The target is a type II toxin-antitoxin system VapC family toxin from Phascolarctobacterium.

Target sequence: MKLLLDTHILLWAITNDQELTETTKELILCADNDIYFSIISVWEVQLKHLAHPKALPIDGEQFASYCKDSGFKCLPLNCKPIFLLKKLRRKQESAPHKDPFDRLLICQALDENMLFITHDHLLNDYDVANVVSV

Starting minibinder: SFTEEVLEFVRELFKEVRPLDKDIKERLVKVVEEVVEAGGSAEAIERHVRAAAEALPFNQKIKAYRMAKKVREKIEELEA

Here is the predicted structure of the unmutated complex.
């Protein structure tokens, strides 16, 4: 299966962070799964590093390098996921403001026929079939 | 020969330095060589590489497992 991992899961995987659950480790290590990271996640890491370098000491260049070293495939960004943002709906009428990176990652996974693997169970609130919270 | 093609592919695949240390790469290549020379299947090769990599840090284990998958895929390609 083709899996797009959210930014936090990618960071936890490349740093051997204890936040990475056994279920998520099994998904990443499964031979039948192809693991992807998005340029959107590289952008998110770069922005967070620039804003809070003590809290996130890895910059976007290091993050991308570590992901590639781990054998994760880079997913470039084209316009189609951006256009899909207008079709992305939530199941409930009102909900908290959502991170623009998460919304675009969901759309990119939709466009590429991938499952979006996320640590954030609130993302199940989107009216899509491809979000898997772990 | 089939064996020689597989072993050449494996050695080329393992030339990358990161994240695997040279000693670990040499050990994993030796595991593949031993299984191939014993007439092991593509599945047996992948299983033995995964077992040999079990004790590695998770990020190195990921790389070793991905390389084992590529070796299996190459063998399946050659047998098709």

All structures and binding effects here are predictions from computer-built interfaces, not measurements.

The first mutant combines Phe58→Arg, Arg66→Gln and Lys69→Arg, and it underperforms the starting design in silico. The model cannot place it reliably, so only the original contacts offer clues. The binder's Phe58 rests against the target's Ala13, Leu20, Lys25, Ile28 and Leu29, a mostly greasy patch that probably suits a charged arginine poorly. Glutamine may also be too short for Arg66's hydrogen bonds to the target backbone at Ile28 and Asn33.

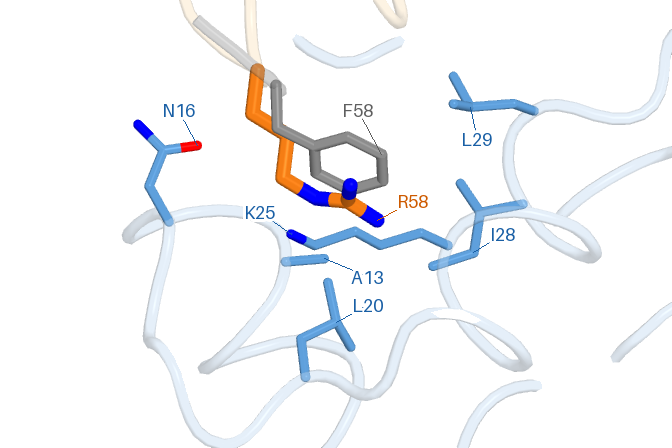
Phe58→Arg laid onto the earlier pose near target Ala13, Leu20, Ile28 and Leu29, with the old side chain gray, the new one orange and target residues blue. Throughout, dashed lines are the polar contacts of just the one model drawn; a bond that most other predictions lack is treated as absent in the text.

With Lys63→Arg, Tyr65→Phe and Arg66→Pro, the binder is predicted to bind worse, and its position is uncertain. The first two mutations are conservative. Proline is the likelier problem, since it cannot donate arginine's hydrogen bonds and tends to disrupt helices, here the binder's fourth.

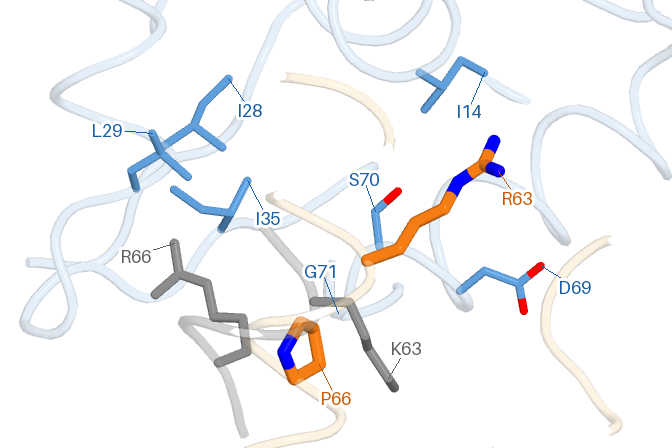
Arg66→Pro and Lys63→Arg beside target Ile28, Asp69, Ser70 and Gly71.

Pro57→Gln, Phe58→Arg and Ile62→Leu give lower predicted affinity and no dependable pose. Pro57 only grazes the target's Asn16, but Ile62 sits against its Ile28, Ser70 and Phe72. Reshaping that side chain while putting a charge at position 58 plausibly upsets the hydrophobic center of the interface.

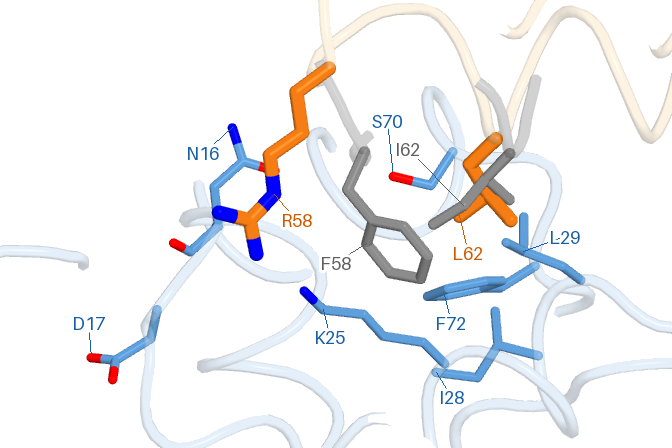
Phe58→Arg and Ile62→Leu laid onto the earlier pose, near target Ile28, Leu29 and Phe72.

Next come Lys22→Glu and Arg50→Gln, which outperform the starting design in silico. Position 22 makes no lasting contact with either side chain, and Gln50 gives up the arginine's hydrogen bond to the backbone of target Leu29. That bond is evidently dispensable, but the contacts do not explain the gain. This mutant becomes the current lead.

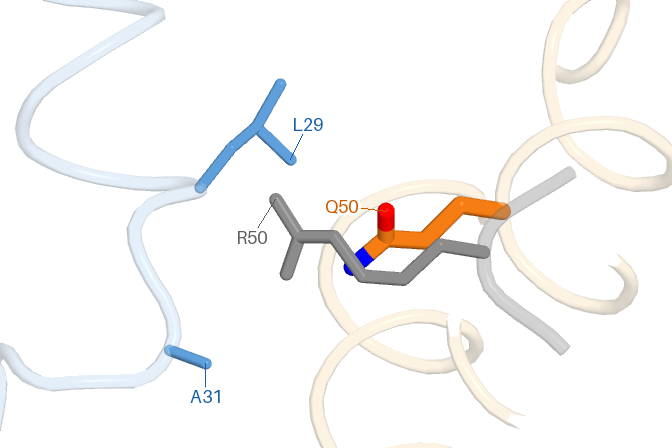
Arg50→Gln near target Leu29 and Ala31.

Adding Phe58→Tyr, Lys61→Phe and Arg66→Ile makes the binder much less likely to bind, by the model, and leaves its placement unresolved. Tyrosine brings a polar hydroxyl to the greasy patch, and phenylalanine puts a rigid ring where flexible Lys61 lies against target Leu29. Isoleucine's side chain cannot hydrogen-bond to the target backbone as Arg66 does. Any of these could contribute.

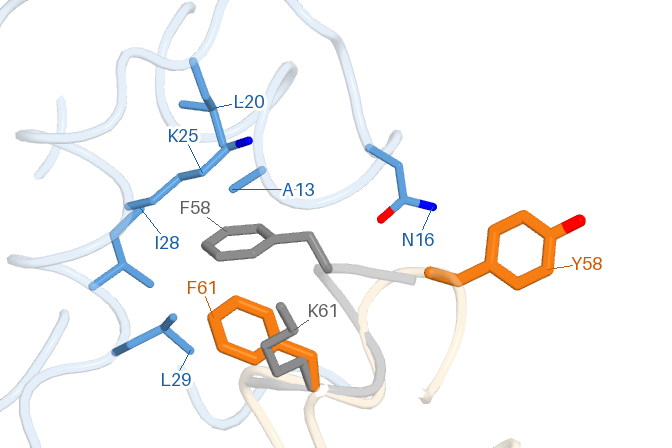
Phe58→Tyr and Lys61→Phe laid onto the earlier pose, by target Leu20, Lys25, Ile28 and Leu29.

Under Arg18→Lys, Arg66→Ser and Lys69→Phe, the modelled interface deteriorates and no clear pose emerges. In the current lead, Arg18 forms a salt bridge with the target's Asp69, which lysine might preserve. Serine, however, lacks the reach of Arg66, and phenylalanine cannot replace the hydrogen bond from Lys69 to the backbone of target Ala31.

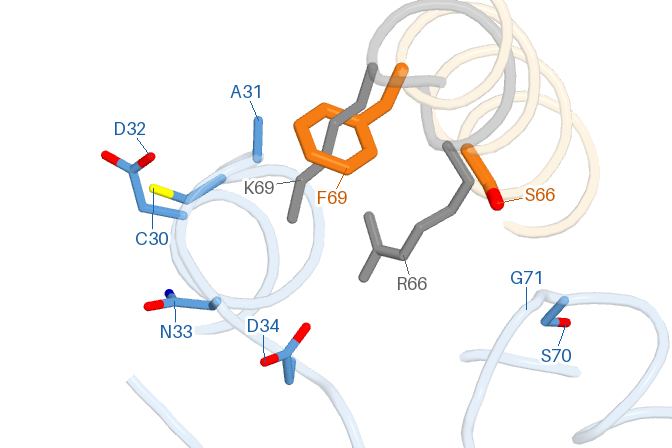
Arg66→Ser and Lys69→Phe beside target Ala31, Asn33, Asp34 and Gly71.

The mutant carrying Glu46→Asn, Phe58→Asn and Arg66→Leu is predicted to bind far worse, with no trustworthy placement. Glu46 merely brushes the target's Ala31, so the other mutations look more important. They put a small polar group on the hydrophobic patch and a hydrocarbon where the target backbone accepts a hydrogen bond.

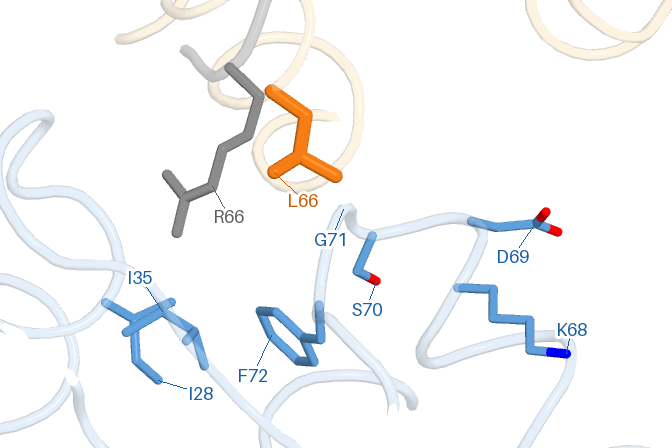
Arg66→Leu laid onto the earlier pose, among target Ile28, Ile35, Ser70 and Gly71.

Predicted affinity is much lower with Lys61→Phe, Tyr65→Asp and Arg66→His, and the pose is again uncertain. Both Lys61 and Tyr65 lean on the target's Leu29, which a short, charged aspartate would cover poorly. Histidine can donate a hydrogen bond, but perhaps not at arginine's distance.

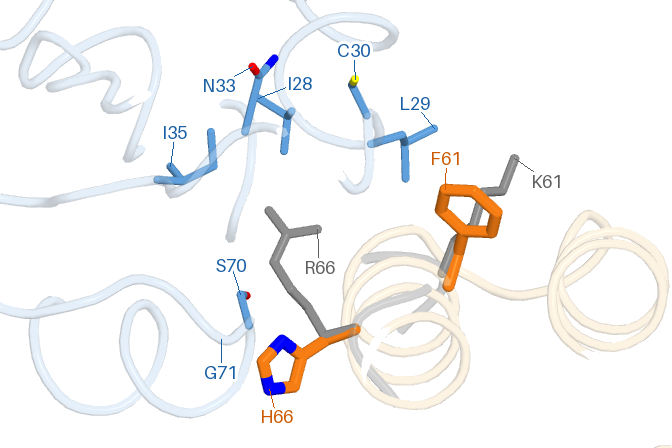
Arg66→His and Lys61→Phe near target Ile28, Leu29 and Asn33.

With Asn59→Ser, Met67→Arg and Lys70→Met, the modelled interface improves. Ser59 keeps the asparagine's hydrogen bonds to target Asn16 and also nestles against Ile14. The other two positions previously had no stable contact. Now Arg67 donates a hydrogen bond to the backbone of target Asp69, and Met70 rests on target Gly71.

Nearby, the binder's Ile62 reaches target Ala13 and its Arg66 settles against target Ile35 and Ser70, while its Pro19 and Phe58 lose touch with target Asp69 and Ala13, respectively. Broader engagement by the fourth helix may explain the gain, though no single mutation can take the credit. All three are carried into the current lead.

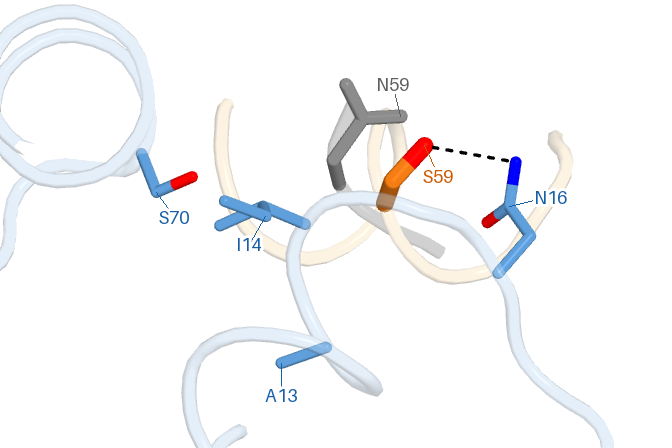
Asn59→Ser beside target Ala13, Ile14 and Asn16.

Glu37→Arg, Gln50→Arg and Tyr65→Glu together underperform by a wide margin in silico, and the model finds no convincing pose. Neither Glu37 nor Gln50 holds a contact in the current lead. Trading the ring that lies on target Leu29 for an acid may be costly, but the effect of restoring Arg50 cannot be separated from it.

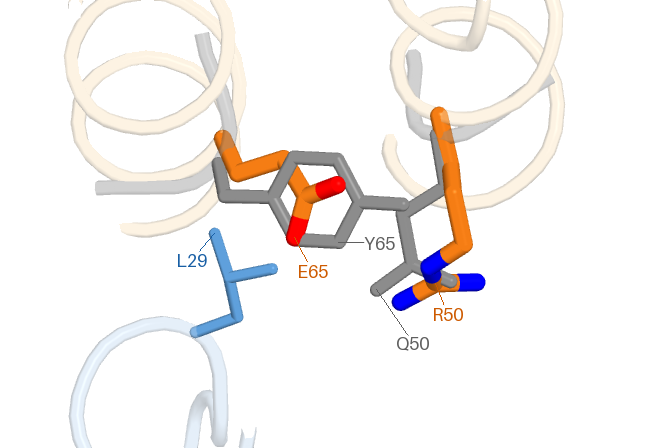
Tyr65→Glu and Gln50→Arg with target Leu29.

The combination of Glu16→Leu, Arg67→Leu and Lys69→Ser is less likely to bind, by the model. Leu16 loses a faint contact with target Asp69, and Leu67 loses the hydrogen bond to that residue's backbone. Ser69 only skims target Ala31, giving up the lysine's hydrogen bond there and its salt bridge with target Asp34. The binder's Arg66 also sheds contacts, so long, basic side chains seem to help secure this end of the helix.

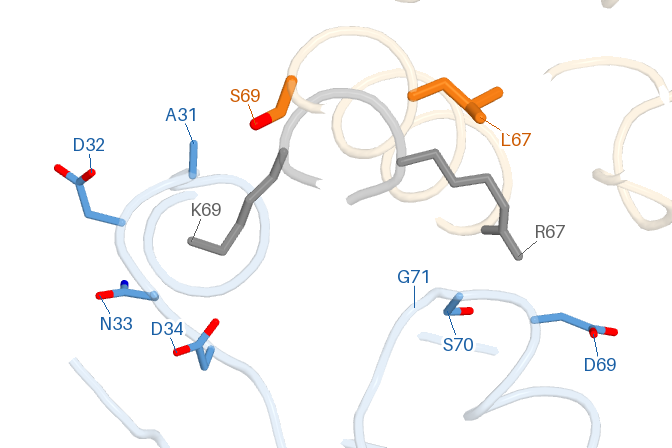
Lys69→Ser and Arg67→Leu near target Ala31, Asp34 and Asp69.

After Phe58→Ala, Ser59→Glu and Tyr65→Glu, the modelled interface deteriorates sharply and has no reliable arrangement. Alanine removes the ring from the hydrophobic patch, while the glutamates bring charges close to the target's Ile14 and Leu29. Poorer coverage of these nonpolar surfaces is a plausible cause.

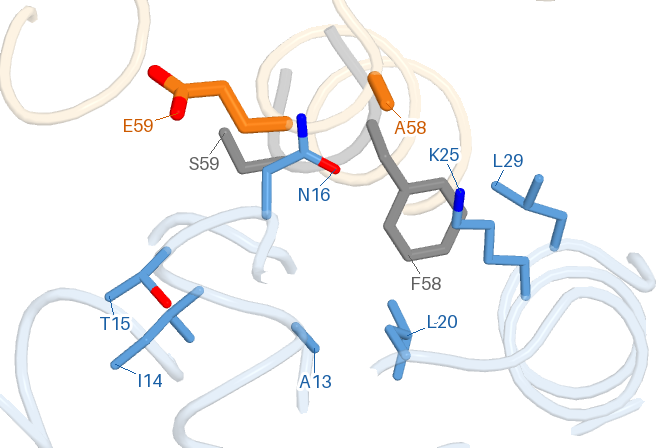
Phe58→Ala and Ser59→Glu by target Ile14, Asn16, Leu20 and Leu29.

A mutant with Phe58→Leu, Arg66→Leu and Arg67→Ala has far lower predicted affinity and cannot be positioned with confidence. Leucine keeps position 58 hydrophobic, though smaller. The other mutations remove the side chains that hydrogen-bond to the target backbone at Ile28, Cys30, Asn33 and Asp69, so this is no clean test of leucine at 58.

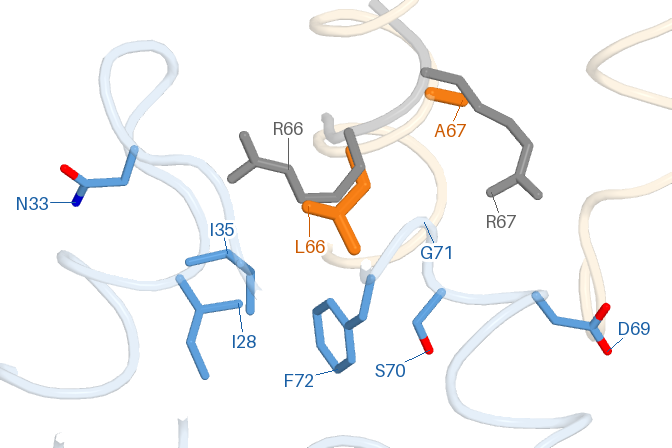
Arg66→Leu and Arg67→Ala laid onto the earlier pose, near target Ile28, Asn33 and Asp69.

Ser59→Ala, Lys61→Phe and Arg67→Lys are predicted to bind much worse, again without a settled pose. Alanine lacks serine's hydroxyl beside target Asn16, and lysine may not reproduce arginine's bond to the backbone of target Asp69. Every mutant with Phe61 has fared badly, hinting that the ring fits poorly against target Leu29, though it is never tested alone.

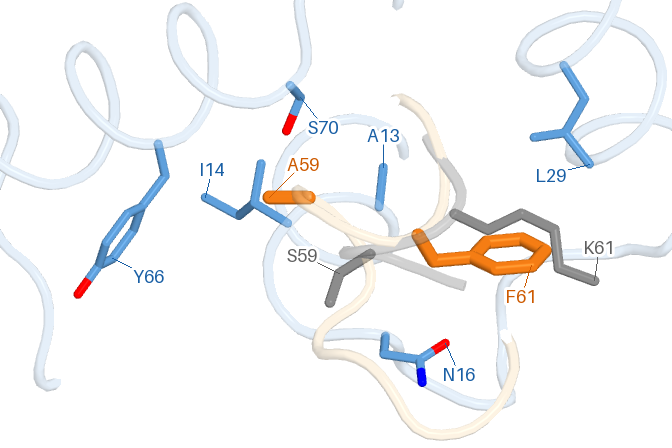
Ser59→Ala and Lys61→Phe near target Ile14, Asn16 and Leu29.

The pair Phe58→Trp and Ser59→Phe underperforms heavily in silico. Trp58 still covers much of the hydrophobic patch and hydrogen-bonds to the backbone of target Ala13. Phe59 touches the target's Ile14, Thr15 and Asn16, but the hydrogen bonds to Asn16 from both positions disappear. The binder's Ile62 also loses target Ala13. Two bulky neighbors may distort the fit, and a new salt bridge from binder Glu73 to target Lys73 does not compensate.

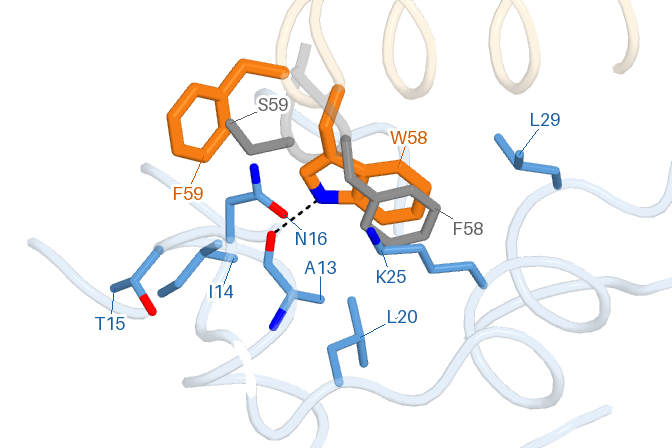
Phe58→Trp and Ser59→Phe against target Ala13, Ile14, Thr15 and Asn16.

With Pro19→Gly, Val31→Ile and Glu46→Leu, predicted affinity is far higher. Positions 19 and 31 make no lasting target contact before or after. Leu46, on the third helix, packs against target Ala31, whose methyl group should suit leucine better than the glutamate that hardly reached it. The binder's Arg72 gains a hydrogen bond to that alanine's backbone and a salt bridge with target Asp32, and Phe58 regains target Ala13. Leu46 is the most direct explanation, but the other mutations could act through the fold. The current lead takes all three.

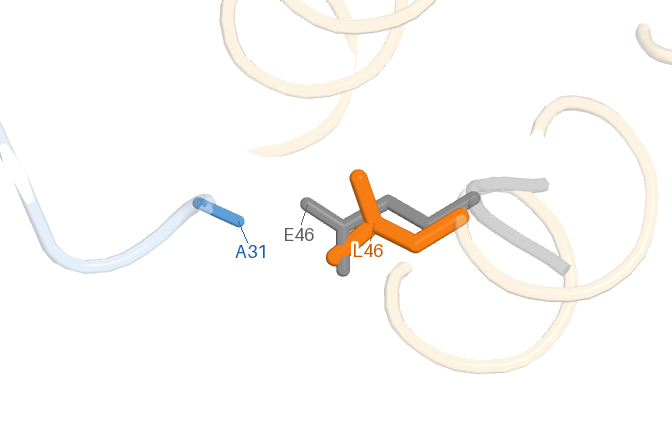
Glu46→Leu beside target Ala31.

Glu37→Arg, Ala55→Gly and Tyr65→Glu yield a mutant that is predicted to bind worse. Positions 37 and 55 remain without stable contacts, and Glu65 still touches target Leu29, so lost contacts do not explain the drop. An acid may simply cover leucine less well than a ring does, or glycine may loosen the binder's loop.

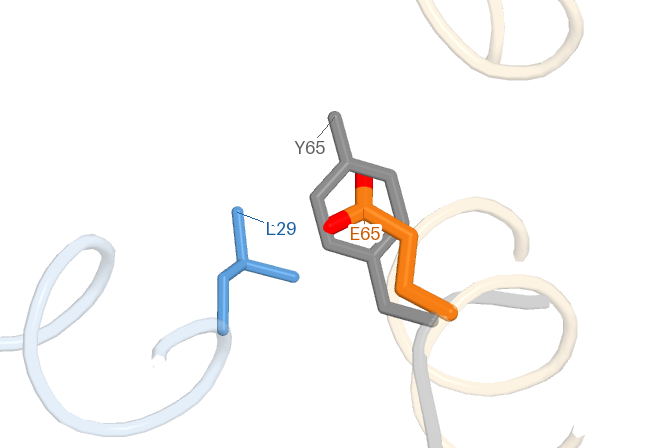
Tyr65→Glu next to target Leu29.

The best design overall carries Pro19→Gly, Lys22→Glu, Val31→Ile, Glu46→Leu, Arg50→Gln, Asn59→Ser, Met67→Arg and Lys70→Met. It is predicted to bind far better than the starting design, with a confidently modelled interface.

Final sequence: SFTEEVLEFVRELFKEVRGLDEDIKERLVKIVEEVVEAGGSAEAILRHVQAAAEALPFSQKIKAYRRAKMVREKIEELEA

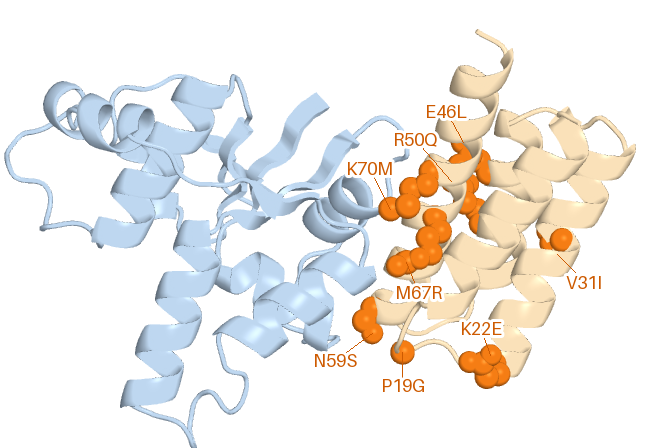
The final complex, with the target pale blue, the binder pale orange and side chains that differ from the start as orange spheres.

The predictions favor a binder whose fourth helix covers the target's hydrophobic patch around Ala13, Leu20, Ile28 and Leu29. Phe58 and Ile62 form that core, with Lys61 and Tyr65 flanking target Leu29. Position 59 appears to want a small polar side chain that can hydrogen-bond to target Asn16, and position 46 a hydrophobic one against target Ala31.

Around this core, the model favors long, basic side chains. Arg66 and Arg67 hydrogen-bond to the target backbone, while Arg18, Lys69 and Arg72 pair with the target's Asp69, Asp34 and Asp32, respectively. The predictions argue against replacing Phe58 or Arg66, crowding positions 59 and 61 with rings, putting an acid at 65, or stripping the basic groups from 67 and 69. Since these mutations all came in combinations, the overall pattern is firmer than the case for any one residue.